Target, a ComEA family DNA-binding protein from Mycobacteriales: DDGEQIGVGLAPVPGQPPVLGSSVAAGSTPAPKPPPGPGAAKAKPKTGDAVDLNTATVQELDALPGVGPVTAAAIVAWRQTNGRFTSVDQLADVEGIGPARLEKLRALVRV

Starting nanobody (both chains are numbered sequentially): QVQLQESGGGLVQAGGSLRLSCAASGNIDRIFRAGWYRQAPGKERELVAGIGAYGTTKYADSVKGRFTISRDNAKNTVYLQMNSLKPEDTAVYYCAVTPDGGSYSPGEFQYWGQGTQVTVSS

The two are predicted to dock like this:
């Protein structure tokens, strides 16, 4: 201890980083968590900040040209059902993405 | 110019199996997305199964676990294996393919077969 009140259960002190989460409860919380922000780009960007199809949020996907909210949700749904993308070509199987759109997206995404 | 030849339909007892085939011929560069639809009398046509260019499948809830869609790109052919058939599977089954459509909405499919009857007797 060092008085750092580690989880002593309650009315603690400031100094712990109640990060911005939007719902830190006063009573016990901890919980600020890392800002969720733009999503969880877990993989290091490869080049040019390409969007990682396996970790991007719907918001990040929605920012891609030609990809709106419905198609972005379909990309996320695809990976939830099928595990993960192993090739950018698999975007061709996502509803809302035809061949022309796939070609425009290739340079902007990665797996 | 592009013709879809469906085959494999017919009469089968409940619990039986059928395999539908849909061969595309003519001036088609590729099948980008394909599907099987069915329509029973008095009902709306519904998607039964769909398959994308890289093998991702989609099924109606009523057939999941019993039907399997597959494709053979070298032959431009799409298959529907139907197992554990039930009387409510009775319908005309239509094959649909598109070289470029991005969804399974019927308007995205450029080519349709003439339909093959599947009848499942109890």
């Amino acid at each position: 201890d060092d008085g750092e009140q580690i989880g002593v259960g309650l009315a603690p002190v400031p100094g712990q980083p109640p990060v911005l989460g939007s719902s830190v409860a006063a009573g016990s919380t901890p919980a600020p968590k890392p800002p969720p922000g733009p999503g969880a780009a877990k993989a290091k960007p490869k080049t040019g900040d390409a969007v990682d199809l396996n970790t991007a949020t719907v918001q990040e996907l929605d920012a891609l040209p030609g990809v709106g909210p419905v198609t972005a949700a379909a990309i996320v749904a695809w990976r939830q059902t099928n595990g993960r993308f192993t090739s950018v070509d698999q975007l061709a199987d996502v509803e809302g993405i035809g061949p022309a759109r796939l070609e425009k997206l290739r340079a902007l995404v990665r797996v | 110019q592009v013709q879809l030849q469906e085959s494999g339909g017919g009469l089968v007892q409940a619990g039986g199996s059928l395999r539908l085939s849909c061969a595309a011929s003519g001036n088609i560069d590729r099948i980008f997305r394909a599907g099987w639809y069915r329509q029973a009398p008095g009902k709306e046509r519904e998607l039964v199964a769909g398959i994308g260019a890289y093998g991702t499948t989609k099924y109606a809830d009523s057939v999941k676990g019993r039907f399997t869609i597959s494709r053979d790109n070298a032959k431009n052919t799409v298959y529907l294996q139907m197992n554990s058939l039930k009387p409510e599977d009775t319908a005309v089954y239509y094959c649909a393919v598109t070289p470029d459509g991005g969804s399974y909405s019927p308007g995205e499919f450029q080519y349709w077969g003439q339909g093959t009857q599947v009848t499942v007797s109890s």

All structures and binding changes here are a computational model's predictions, not experimental observations.

## Mutant 1

Q: What does Y54N do in the nanobody's CDR2?

A: Predicted affinity falls, and the starting design remains the template. Tyr54 packs against the target's helical Asp89, Ala92 and Asp93, and its backbone hydrogen-bonds to Asp93. Asparagine probably covers too little of this surface, and the mutant has no reliable pose.

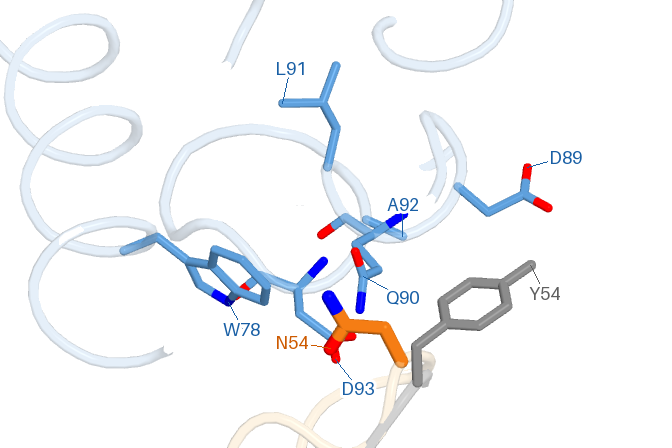
Y54N on the template's pose near target Asp89, Ala92 and Asp93, with the old side chain gray, the new orange and the target blue. These views use one predicted model apiece and draw its polar contacts as dashes; the discussion ignores those that don't recur across predictions.

## Mutant 2

Q: How does Y104W in CDR3 fare?

A: It gives a predicted loss. Tyr104 rests against target Glu95 and hydrogen-bonds to it through the backbone. With tryptophan the placement becomes uncertain, suggesting that aromatic character alone is not enough.

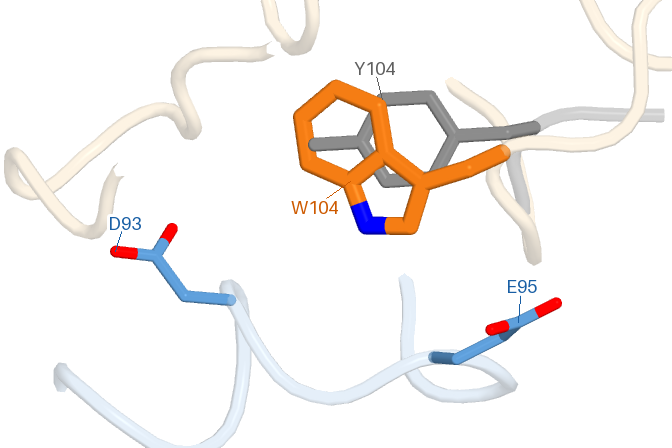
Y104W beside target Asp93 and Glu95.

## Mutant 3

Q: What follows from R30K, Y54E and K58G together?

A: The modelled interface deteriorates. Binder Arg30 only grazes target Pro99, but the other changes remove the Tyr54 ring and Lys58's salt bridge to target Glu95. Glu54 may also repel the target's aspartates. No dependable pose emerges, and the effects cannot be separated.

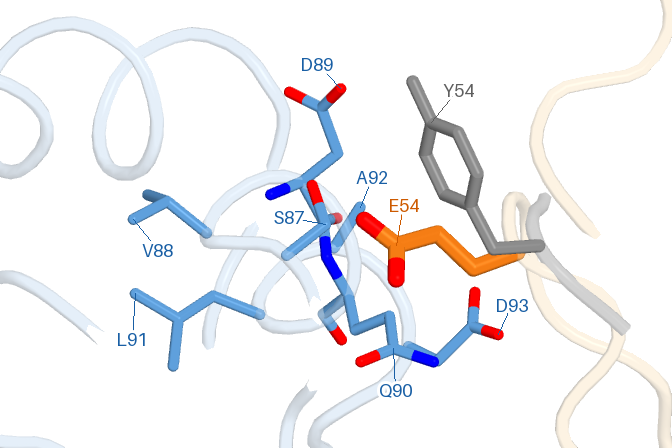
Y54E on the template's pose near target Asp89, Ala92 and Asp93.

## Mutant 4

Q: What is the effect of Y104R?

A: Predicted affinity drops. Arginine could in principle pair with target Glu95, yet the model cannot place this mutant reliably. Opposite charge apparently does not replace tyrosine's packing.

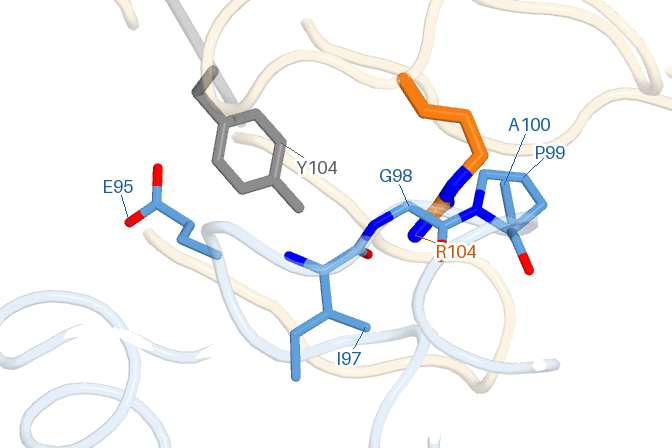
Y104R on the template's pose near target Glu95 and Ile97.

## Mutant 5

Q: What happens with G52A in CDR2?

A: The modelled interface improves, and this mutant becomes the template. Gly52 hardly reaches target Asp93, whereas alanine packs against it. The added methyl group probably fills a small gap.

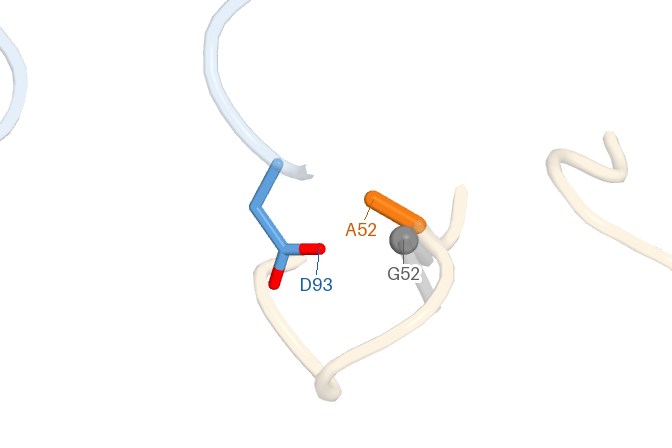
G52A beside target Asp93.

## Mutant 6

Q: How does A52R compare with the template?

A: The result is a predicted loss. Alanine's contact with target Asp93 gives way to an uncertain pose. Despite its complementary charge, arginine is probably too long for the space.

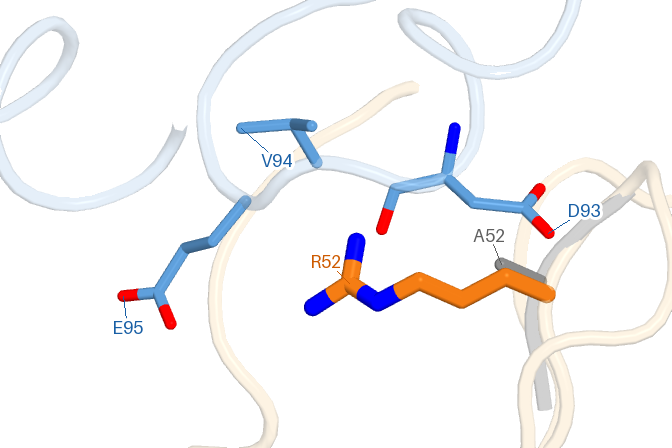
A52R near target Asp93, Val94 and Glu95.

## Mutant 7

Q: What does P99A do in the binder's CDR3?

A: Predicted affinity is essentially unchanged, so the template stays. Either residue merely brushes the target's own Pro99. Neighbouring binder Asp100 stops packing on that proline, at no evident cost.

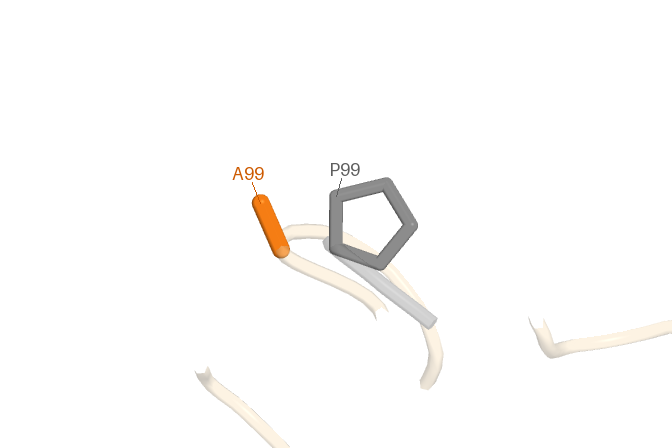
P99A in the binder, with no target residue close enough to draw.

## Mutant 8

Q: What comes of K58Y in CDR2?

A: Predicted affinity falls. Lys58 forms a salt bridge with target Glu95, while uncharged tyrosine makes no lasting target contact. The missing charge pair is the likely cause.

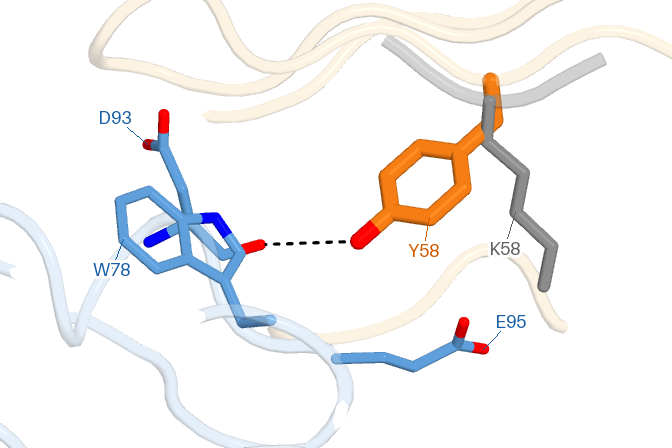
K58Y near target Trp78, Asp93 and Glu95.

## Mutant 9

Q: How does D100P in CDR3 turn out?

A: The modelled interface deteriorates. Binder Asp100 packs on target Pro99, and the mutant has no trustworthy pose. Since mutant 7 loses that contact harmlessly, proline's restriction of the loop backbone is a likelier explanation.

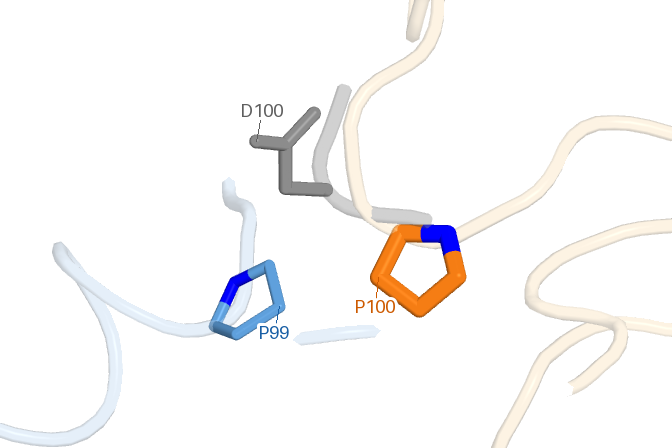
D100P beside target Pro99.

## Mutant 10

Q: What do Y54N, K58R and Y104K do together?

A: They bring a large predicted loss, and the pose is unresolved. Arg58 keeps a positive charge, but the binder gives up the rings that lie against the target's Asp89–Asp93 stretch and Glu95. Y54N is already unfavorable alone, though each change's share here is unknown.

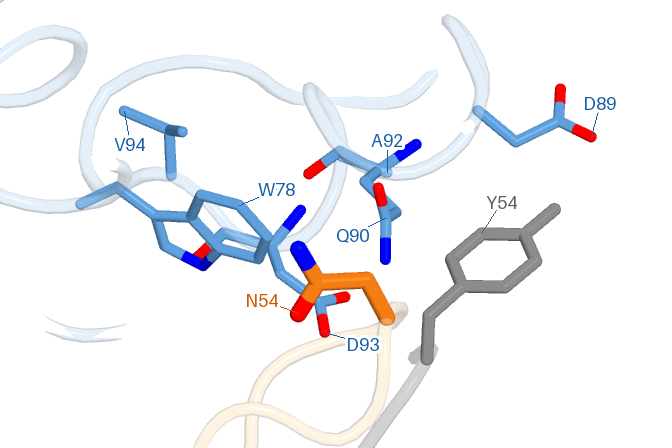
Y54N on the template's pose near target Asp89, Ala92 and Asp93.

## Mutant 11

Q: What is the effect of A53L in CDR2?

A: Predicted affinity rises sharply, and Leu53 joins Ala52 in the template. Both alanine and leucine at position 53 hydrogen-bond to target Asp93 through the backbone, so the contacts do not explain the gain. Leucine may add nonpolar cover or steady the loop.

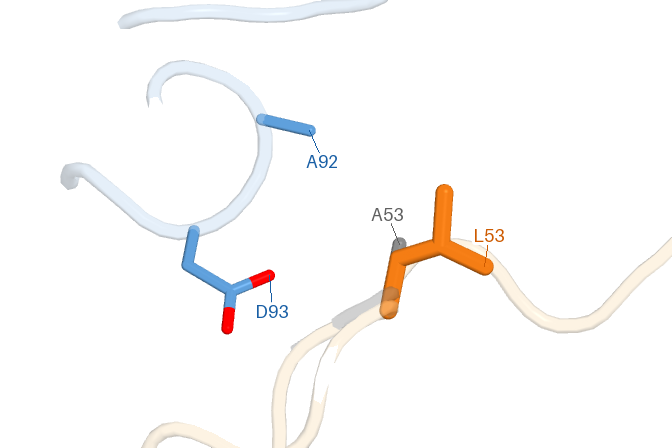
A53L near target Ala92 and Asp93.

## Mutant 12

Q: How does Y104H fare?

A: Predicted affinity falls steeply. In this template Tyr104 only packs on target Glu95. Histidine keeps that contact and adds side-chain and backbone hydrogen bonds to it. The contacts leave the loss unexplained, a reminder that extra hydrogen bonds need not help.

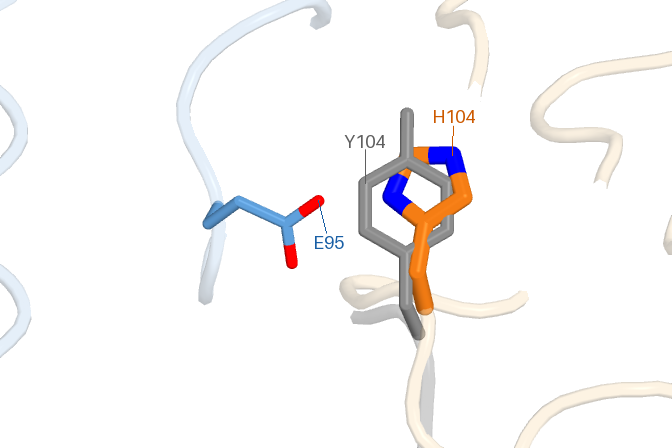
Y104H beside target Glu95, with the template laid onto the new pose.

## Mutant 13

Q: What happens with G102F in CDR3?

A: It produces a predicted loss. Phenylalanine keeps glycine's backbone-to-backbone hydrogen bond with target Gly96 and adds packing on the target's Gly96 and Ile97. The contacts show no obvious fault, but so large a ring may strain the fit against this loop.

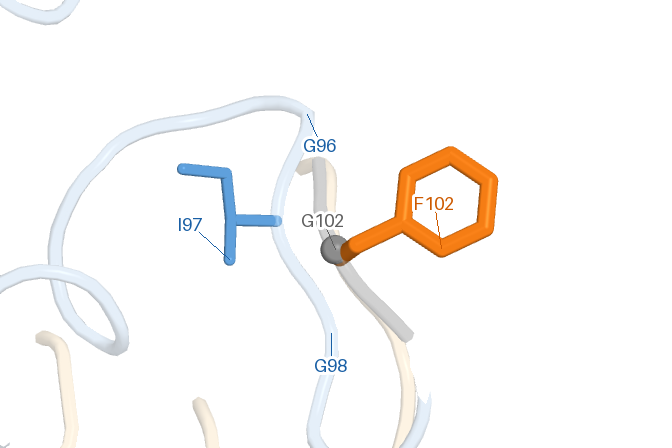
G102F near target Gly96, Ile97 and Gly98.

## Mutant 14

Q: What results from A52G, P99L and F109M together?

A: The modelled interface deteriorates greatly. Gly52 surrenders the packing on target Asp93, and binder Asp100 loses its hold on target Pro99. In CDR3, position 99 still only skims the target and position 109 still has no stable contact. New hydrogen bonds, from binder Arg33 to target Ile97 and binder Tyr104 to target Glu95, do not compensate. Undoing G52A plausibly contributes, but the other changes may too.

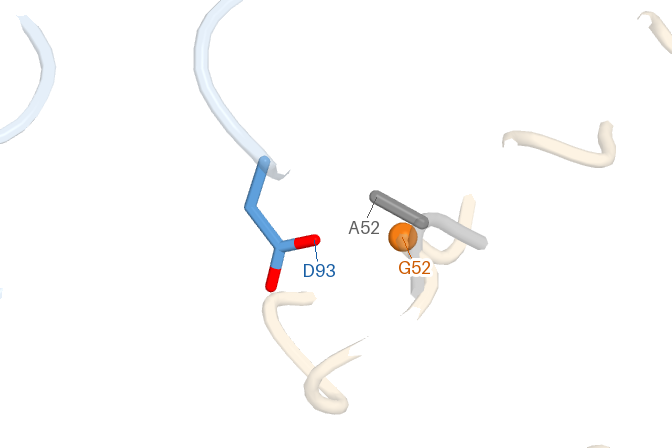
A52G beside target Asp93.

## Mutant 15

Q: What do F32W and A34G in CDR1 do alongside G102A?

A: They yield a predicted gain, and all three enter the template. Trp32 retains phenylalanine's packing on target Ala92, Gly98 and Pro99, reaches target Leu102, and hydrogen-bonds to the target's Ile97 backbone, presumably through its ring NH. Binder Ala102 keeps the backbone bond to target Gly96 and packs on Gly96 and Ile97 with little bulk. Position 34 has no steady contact before or after.

Elsewhere, binder Arg30 packs on target Pro99, Leu53 on target Ala92, and Arg33 bonds to the target's Ile97 backbone. No single change can be credited.

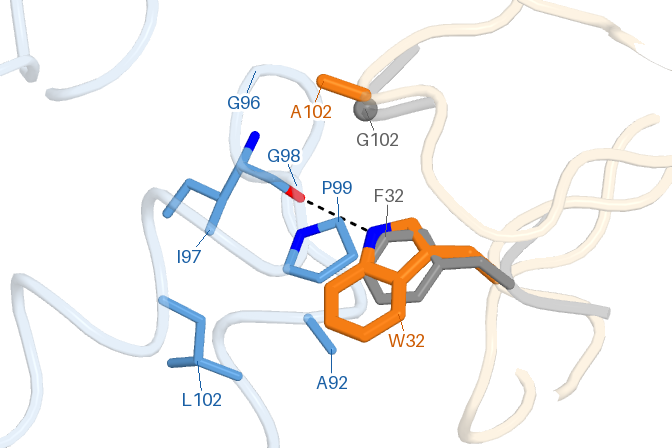
F32W and G102A near target Ala92, Gly96, Ile97, Gly98, Pro99 and Leu102.

## Mutant 16

Q: How does R33Y in CDR1 turn out?

A: The predicted loss is large. Arg33 hydrogen-bonds to the target backbone at Ala92, Val94 and Ile97. Tyrosine's hydroxyl probably cannot replace the spread of donors on arginine's guanidinium group, and no reliable pose remains.

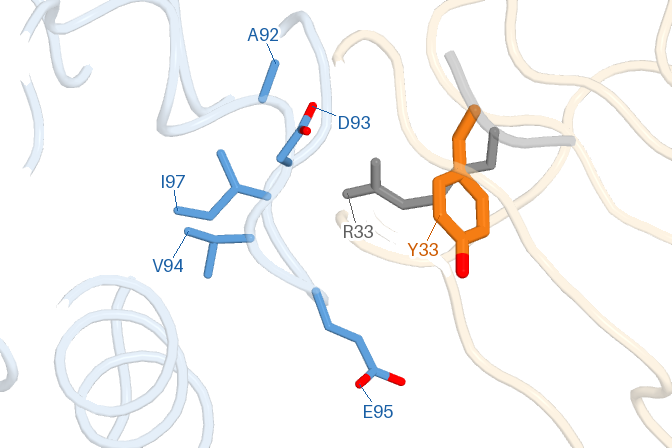
R33Y near target Ala92, Val94 and Ile97.

## Mutant 17

Q: What follows from A52Y, Y54F and G55L?

A: Predicted affinity drops sharply, with the pose left uncertain. All three original residues contact target Asp93, with Gly55 doing so through a backbone hydrogen bond. Bulk at 52 and 55 may crowd this turn, and the effect of removing Tyr54's hydroxyl cannot be isolated.

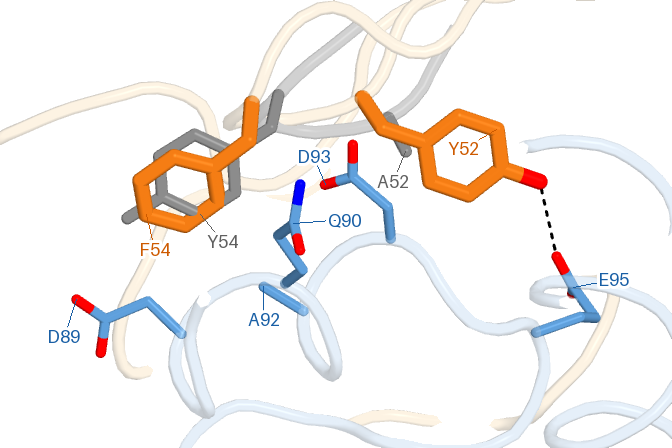
Y54F and A52Y near target Asp89, Ala92, Asp93 and Glu95.

## Mutant 18

Q: What comes of R30L, G55S and T56E?

A: The modelled interface deteriorates severely, and the binder cannot be placed with confidence. In the template, Arg30 packs on target Pro99, Gly55 bonds to target Asp93, and Thr56 both packs against and hydrogen-bonds to target Trp78 and Asp93. Glu56 could repel Asp93, although any of the changes may contribute.

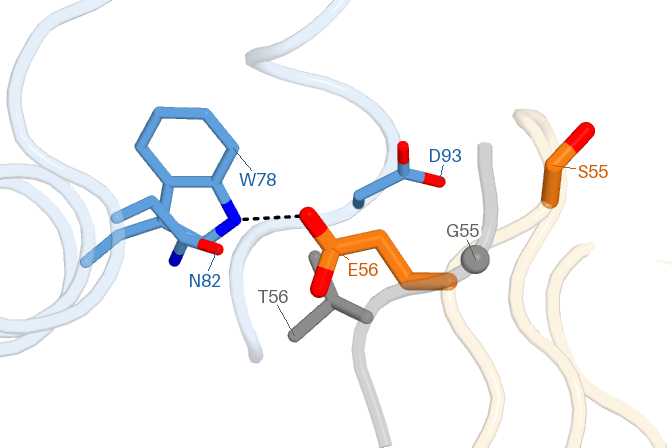
T56E and G55S near target Trp78, Asn82 and Asp93.

## Mutant 19

Q: What do W32R, Y54S and Y104R do together?

A: They cause a large predicted loss, with no credible pose. The binder loses the rings that cover the target's Gly98–Pro99 patch, its Asp89–Asp93 stretch and Glu95. Polar replacements probably cannot supply that packing.

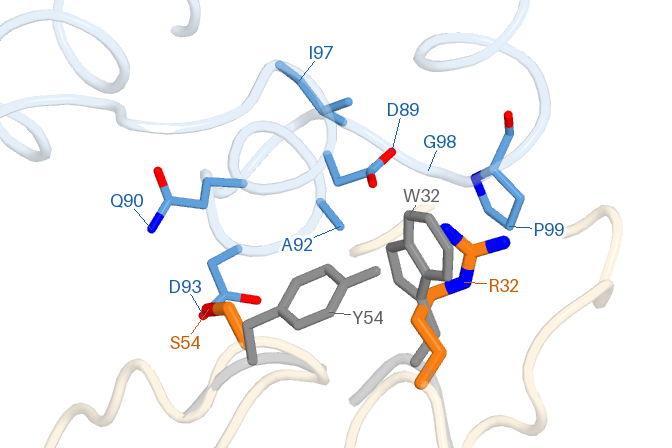
W32R and Y54S on the template's pose near target Asp89, Ala92, Asp93, Gly98 and Pro99.

## What the predictions favor

The best design is mutant 15, carrying F32W, A34G, G52A, A53L and G102A. Its interface is confidently modelled, and its predicted affinity is far above the start's.

Final sequence: QVQLQESGGGLVQAGGSLRLSCAASGNIDRIWRGGWYRQAPGKERELVAGIALYGTTKYADSVKGRFTISRDNAKNTVYLQMNSLKPEDTAVYYCAVTPDGASYSPGEFQYWGQGTQVTVSS

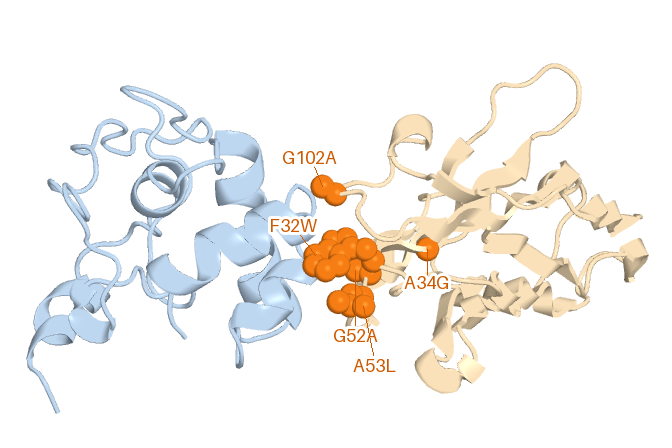
The final complex, with the target pale blue, the binder pale orange and side chains that differ from the start as orange spheres.

Around target Asp93, the predictions favor a close-fitting CDR2: small alanine at 52, nonpolar leucine at 53 and tyrosine at 54. Gly55 and Thr56 complete the hydrogen bonding, though they are varied only in combinations. Target Glu95 is best served by positively charged Lys58 and the ring of Tyr104.

Along the target's Ala92–Leu102 stretch, the model favors Arg33 as a hydrogen-bond donor to the backbone. It also favors large aromatic Trp32 and small Ala102, as a set with Gly34. Binder Arg30 and Asp100 pack on target Pro99.

The predictions argue against bulk at binder positions 52 and 102, proline at 100, and losing Arg33, Lys58 or either interface tyrosine. Although the site is acidic, trading a well-fitted residue for a positive charge brings no predicted gain in any mutant tried.